# Fitting a nanobody to a Methanothrix AsnC/Lrp domain protein

A phenylalanine lies on the strand surface of this site, amid greasy side chains and a few charged ones. It belongs to the target, a transcription regulator AsnC/Lrp ligand binding domain-containing protein from an unclassified Methanothrix.

Target sequence: MLLPVGEKYMVIGLTMIKVRPGYERSAYSDLQKRPEVRDVYRLFGEYNFFLVMQAEGKGKFNQILKEIKDEELVIKTGPVMLTKDNDFANVAAAKTEHAVAIG

Starting nanobody: QVQLQESGGGLVQAGGSLRLSCAASGSISSINLMGWYRQAPGKQRELVAAIISVENIYYANSVKGRFTISRDNAANTVYLQMNSLKPEDTAVYYCNVIPIPRNRPSEQYWGQGTQVTVSS

All structures and outcomes here come from comparing computer predictions, not from measurement. Numbering is sequential along each chain, without an antibody scheme. Mutations are always in the binder, and each candidate is compared with the parent, the best design so far.

## The loops and the rim of the site

What do I100L and S106R do, given that I100 rests on target I12 and L14, and S106 hydrogen bonds to target R38 and D39?

Predicted affinity decreases. No reliable pose emerges, so contacts cannot show which mutation is responsible.

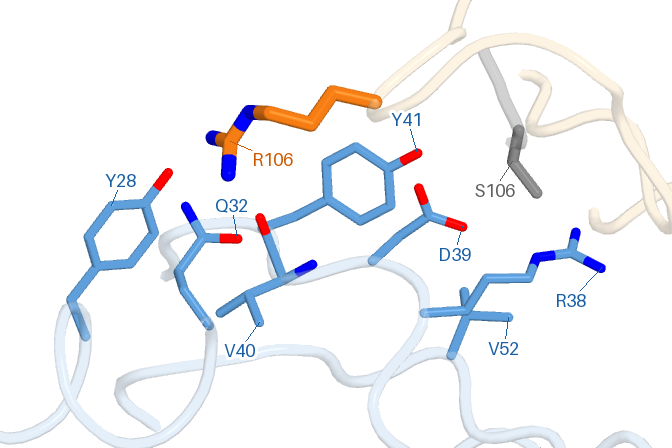
S106R overlaid on the parent's pose near target R38, D39 and Y41, with the old side chain gray, the new one orange and target residues blue. In every panel, a dashed line is a polar contact in that particular model; the text counts only contacts that most of the models share.

Binder I31 leans on target D87 and F88, and Q108 on target Y41. How do I31L and Q108E fare?

The predicted effect is strongly negative. The nanobody's placement becomes uncertain, leaving both the new shape and the new charge as suspects.

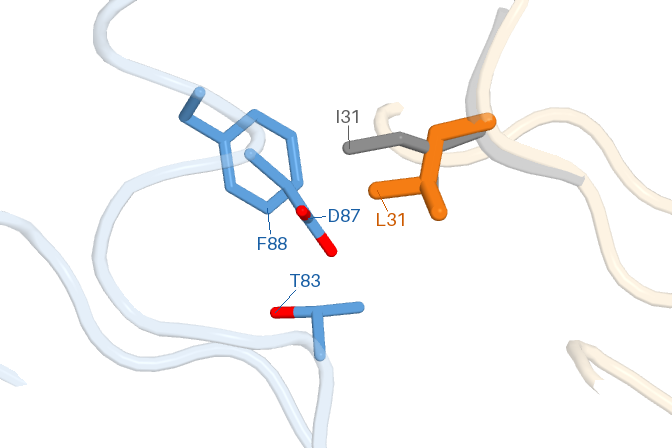
I31L overlaid on the parent's pose beside target T83, D87 and F88.

What about N56D and E107R, where N56 touches target M81 and bonds to the target's L82 backbone, and E107 grazes target Y41?

Predicted affinity holds steady, and the parent stays. D56 keeps both interactions and also packs against target L82, while R107 remains peripheral, which may be why reversing its charge is tolerated.

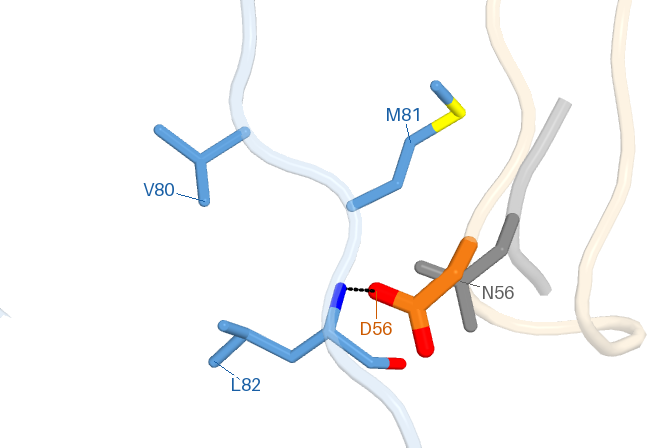
N56D beside target V80, M81 and L82.

What happens when I31K alters the contact with target D87 and F88, and P105Y replaces a proline skimming target R38 and D39?

The candidate is predicted to bind far more weakly. Lysine might seem a natural partner for target D87, but no dependable pose supports that pairing.

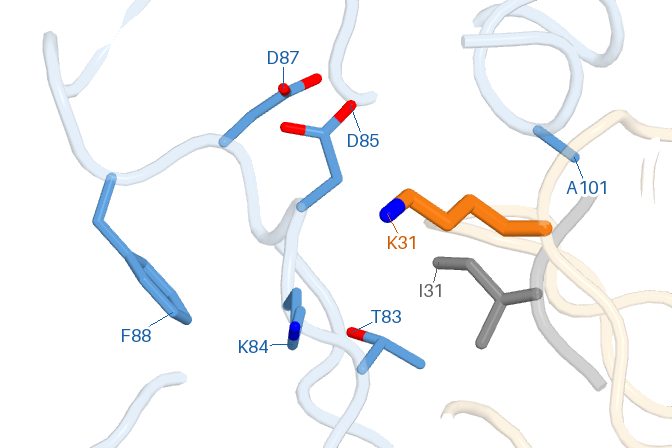
I31K near target D85, D87 and F88.

## CDR2 and CDR3 around target M81 and R38

Binder I52 lies against target M81, and the backbone of P101 bonds to target R38. What follows from I52L and P101W?

The modelled interface improves, and this candidate becomes the parent. Both contacts persist in a shifted pose, while binder I100 leaves target L14. Leucine may fit better, or removing proline may relax the loop, but neither mutation is isolated.

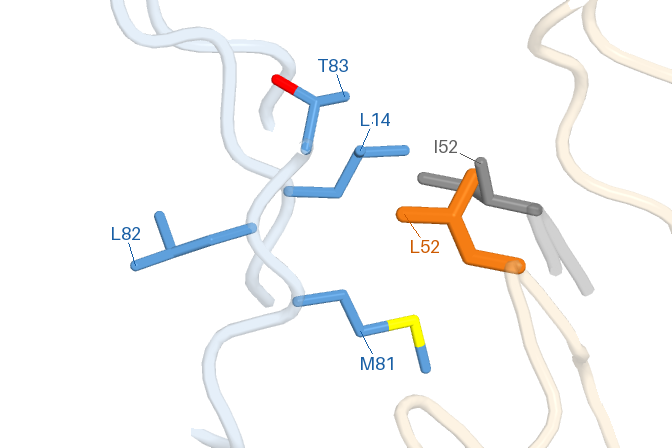
I52L among target L14, M81, L82 and T83.

Do E55D and W101F matter, when E55 has no stable partner and W101 holds target R38 through its backbone?

The predicted effect is neutral, so neither is kept. D55 just reaches target K84, and F101 preserves the backbone bond, suggesting that tryptophan's particular ring is dispensable.

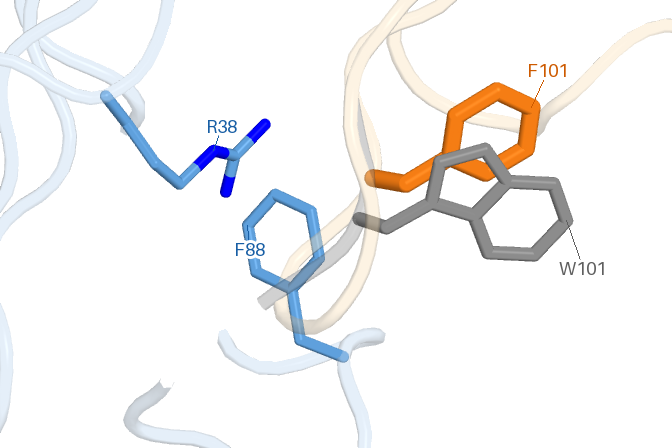
W101F near target R38 and F88.

## The hydrophobic face and its borders

Binder Y58 nestles against target M16, Y47 and P79 and bonds to target E46, while I100 meets target I12. What comes of Y58F with I100F?

Predicted affinity decreases sharply. F58 keeps its packing but lacks the hydroxyl for the bond. F100 moves to target F50 and V52, and in the shifted pose binder L33 loses target L14 and binder S106 loses its backbone bonds. The missing hydroxyl or the added bulk could be responsible.

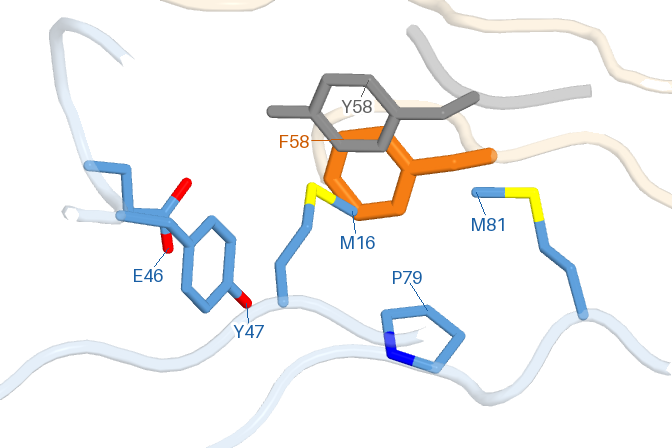
Y58F beside target M16, E46, Y47 and P79.

How does the parent take L33E and N103H, with L33 covering target L14 and F50, and N103 brushing target H98?

The modelled interface deteriorates badly, and no convincing pose forms. A plausible cause is the cost of burying a charge against hydrophobic residues, although N103H may contribute.

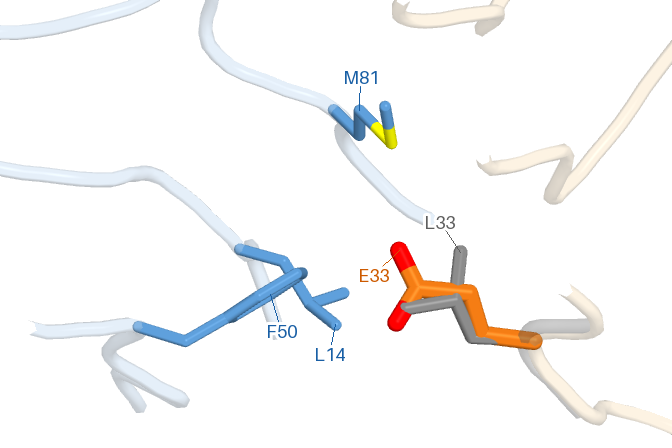
L33E overlaid on the parent's pose near target L14, F50 and M81.

What if I100L, at the contact with target I12, accompanies N103D, at the faint contact with target H98?

This candidate is predicted to bind more tightly, and both mutations carry forward. L100 still meets target I12, and D103 now grazes target R38. Charge attraction may help, though the contacts explain little. The earlier loss with I100L now looks more attributable to S106R, albeit in a different parent.

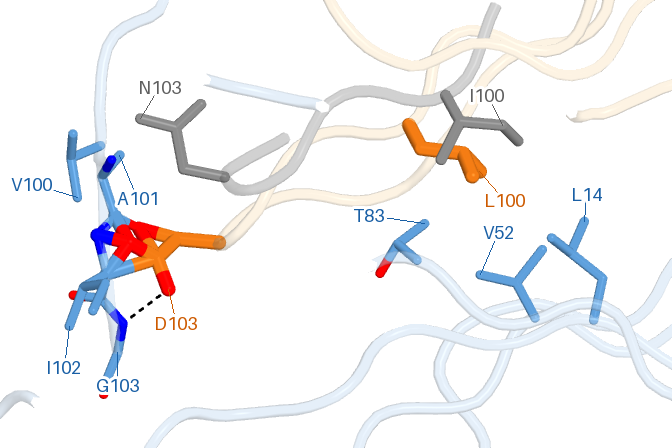
I100L and N103D with target L14, V52 and T83 nearby.

Where do I31V and N56D lead, given I31's contact with target D87 and F88, and N56's with target M81 and L82?

Expected affinity is about the same, and the parent is retained. V31 keeps its partners and adds target T83, D56 loses the bond to target L82, and binder E55 gains a salt bridge to target K84. These changes may cancel.

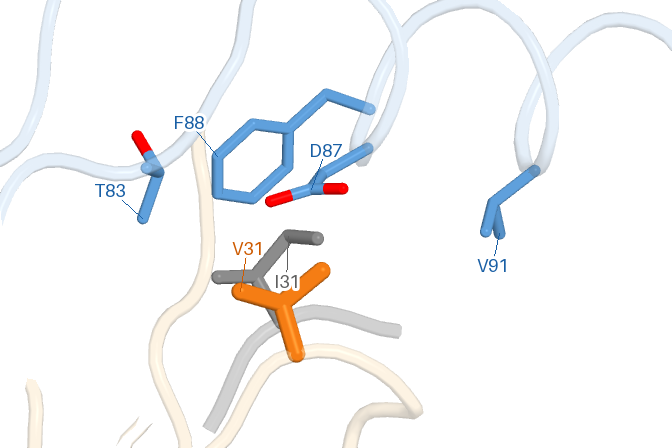
I31V beside target T83, D87 and F88.

What is the effect of L33S and D103M, replacing the leucine on target L14 and F50 and the aspartate near target R38?

The predicted effect is negative. S33 reaches only target L14, and M103 skims target Q54. Some packing appears elsewhere, but binder R102 loses target F88 and binder R104 loses target R38. Serine may cover the greasy patch too poorly, and the lost charge may also count.

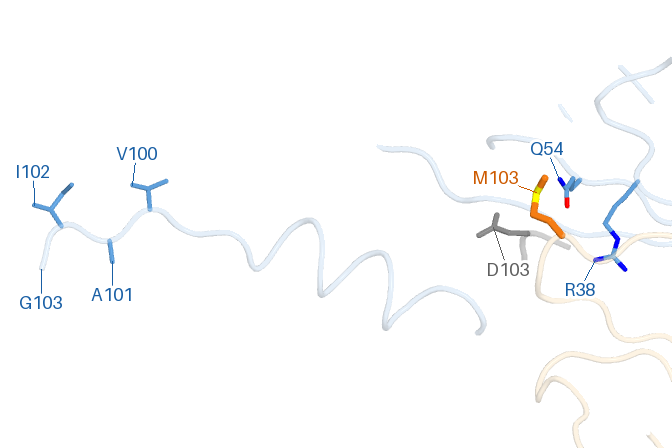
D103M near target R38 and Q54.

Binder L52 sits on target M81, and the backbone of R104 bonds to target R38. How do L52Y and R104Q turn out?

Predicted affinity decreases greatly. Y52 lands on target L14, F50 and V52, Q104 only brushes target R42, and binder L33, N56 and R102 each lose a contact. The larger ring may be forcing a different pose.

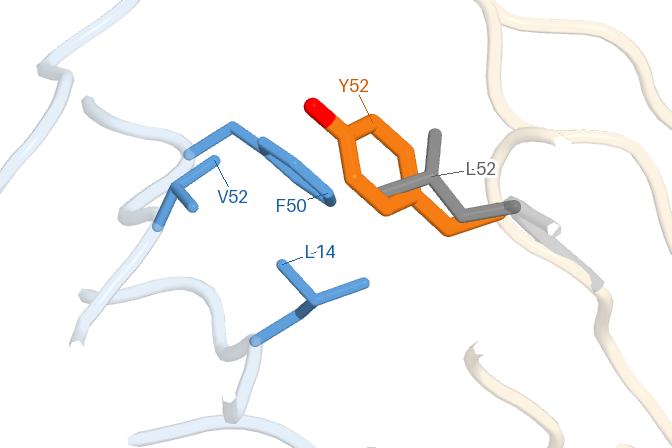
L52Y against target L14, F50 and V52, with the parent overlaid on the new pose.

## CDR3 along target R38, D39 and Y41

What do R104I and P105Y bring, where R104 bonds to target R38 and P105 lightly touches target R38 and D39?

The modelled interface deteriorates markedly. Neither new residue keeps a lasting contact. Since the lost bond comes from the backbone, a changed loop shape is a reasonable guess.

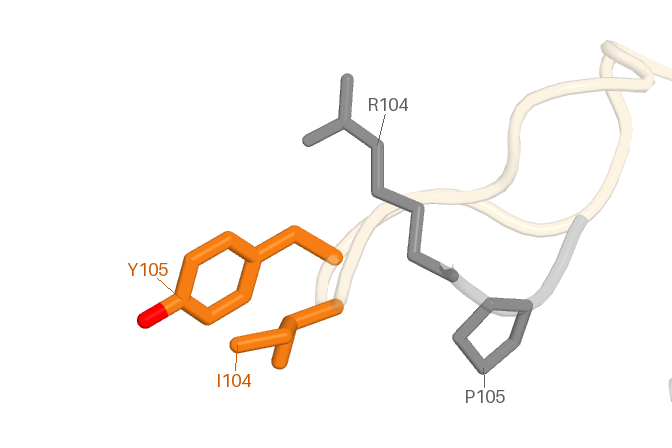
R104I and P105Y, with the parent overlaid on the new pose and no target residue close enough to draw.

Binder A50 scarcely reaches target M81, while S106 hydrogen bonds to target D39 and Y41. What results from A50W and S106Y?

The nanobody is predicted to bind much more weakly. W50 spreads over target L14, M16, F50 and M81, while Y106 trades serine's bonds for one to target R38. The pose shifts, and binder L47 leaves target F50. The rings' new packing apparently cannot replace the original fit.

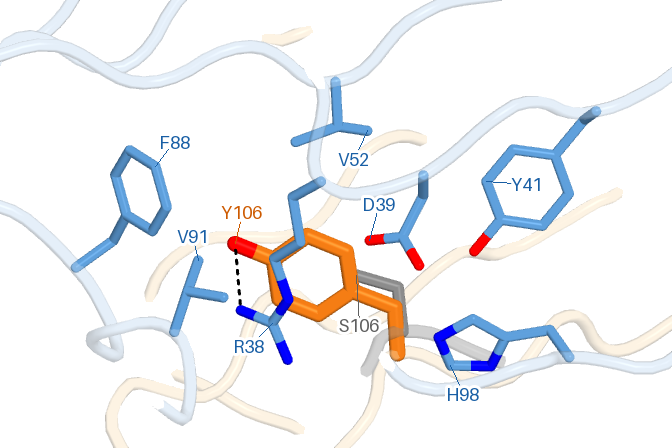
S106Y near target R38, D39 and Y41, with the parent overlaid on the new pose.

And P105S with S106T, changing the proline beside target R38 and D39 and the serine bonded to target D39 and Y41?

The prediction hardly moves, and the parent stands. S105 stays marginal, and T106 still bonds to both partners, probably because threonine is also small and carries a hydroxyl.

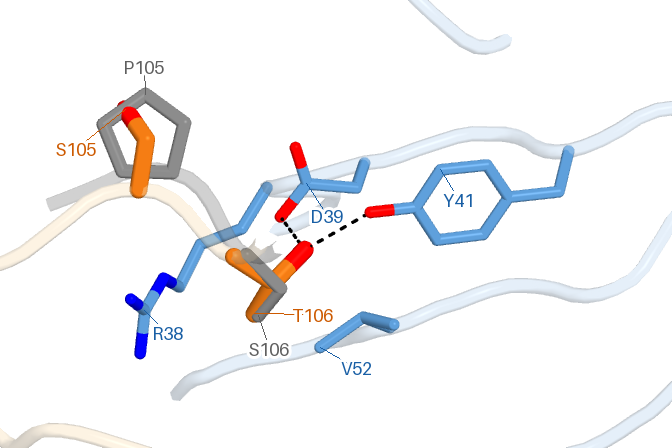
S106T and P105S beside target R38, D39 and Y41.

How do L100M and S106V compare, at the contacts with target I12 and with target D39 and Y41 respectively?

The predicted effect is heavily negative. M100 moves to target L14 as the pose shifts, and V106 touches serine's partners without bonding to them. Valine resembles threonine in shape, which points to the missing hydroxyl, though L100M confounds the comparison.

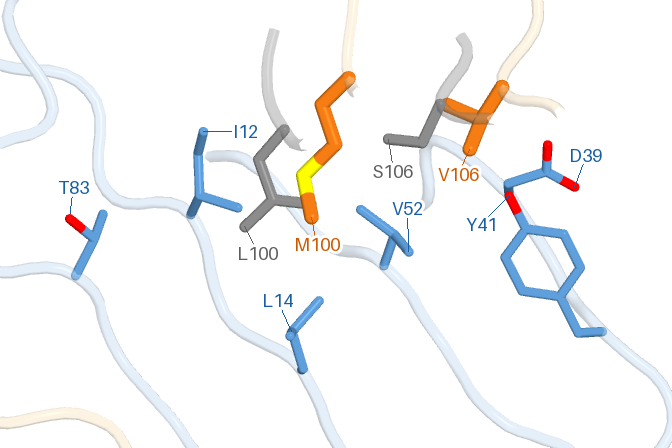
S106V and L100M among target I12, L14, D39 and Y41.

## The leucines facing the strands

Binder L100 contacts target I12, and E107 lies at the fringe of target Y41. What happens with L100N and E107D?

Predicted affinity decreases steeply, and the pose is unresolved. A polar amide probably suits this hydrophobic spot poorly, but E107D cannot be excluded.

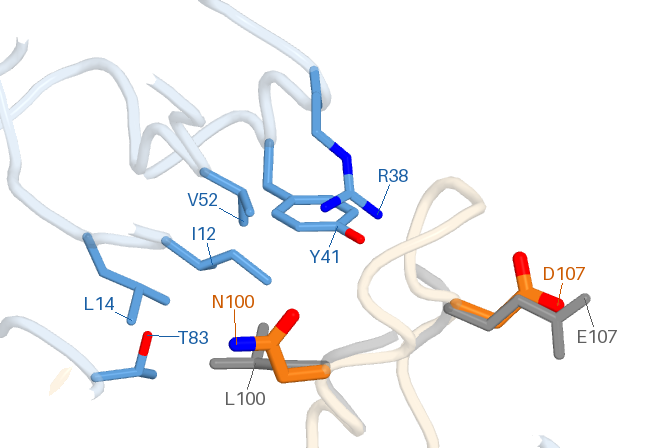
L100N and E107D overlaid on the parent's pose near target I12, L14 and Y41.

What of L33F and L100M, where L33 spans target L14 and F50, and L100 meets target I12?

The modelled interface deteriorates severely. F33 retains only target F50, while M100 moves onto target L14, F50, V52 and F88. Binder L47 loses target F50, and binder N61 its bond to target E46. Shape seems to matter here as well as hydrophobicity.

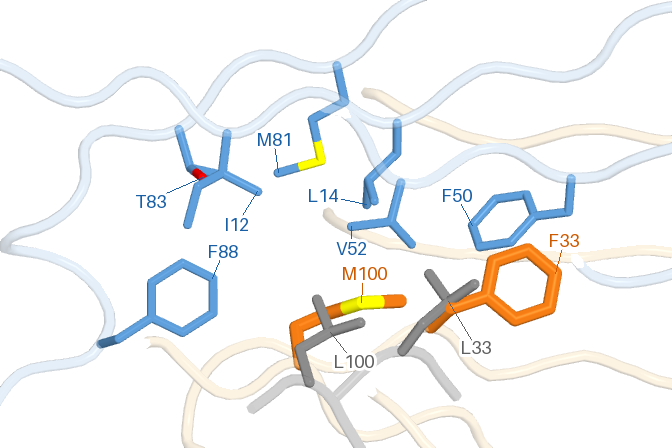
L100M and L33F among target I12, L14, F50 and V52.

Binder L52 rests on target M81, and D103 grazes target R38. What do L52Q and D103M change?

The candidate is predicted to bind far more weakly. Q52 only skims target L82, T83 and D87, and M103 has no steady partner. In the shifted pose, binder L47, W101 and R102 lose contacts. Losing the hydrophobic partner for target M81 may contribute, as may D103M, which appears in both of these losses involving D103.

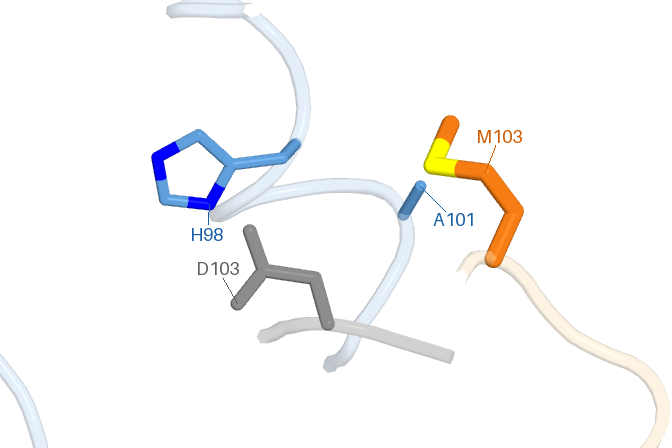
D103M near target H98 and A101, with the parent overlaid on the new pose.

## The whole interface

The best design carries I52L, I100L, P101W and N103D. It is predicted to bind much more tightly than the start, with moderate confidence in its modelled interface.

Final sequence: QVQLQESGGGLVQAGGSLRLSCAASGSISSINLMGWYRQAPGKQRELVAAILSVENIYYANSVKGRFTISRDNAANTVYLQMNSLKPEDTAVYYCNVIPLWRDRPSEQYWGQGTQVTVSS

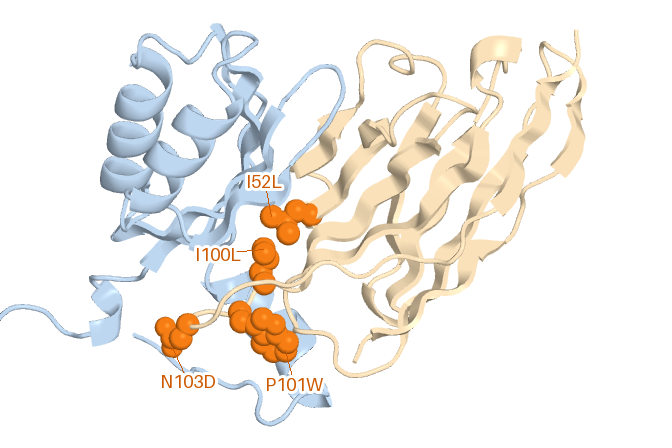
The final complex, with the target pale blue, the binder pale orange and the mutated side chains as orange spheres.

The predictions favor medium-sized aliphatic side chains on the target's hydrophobic face: binder L33 on target L14 and F50, L47 on target F50, L52 on target M81, and L100 on target I12. Around these, they favor isoleucine or valine at binder position 31, a small hydroxyl side chain at 106 for target D39 and Y41, and tyrosine at 58 for target E46. An aromatic residue at 101 and aspartate at 103 suit the loop near target R38.

Because the mutations come in pairs, these preferences are inferences. They argue against polar residues or large rings at binder positions 33, 52 and 100, against bulk or a missing hydroxyl at 106, and against extra packing that costs the hydrogen bonds to target R38, D39 and Y41.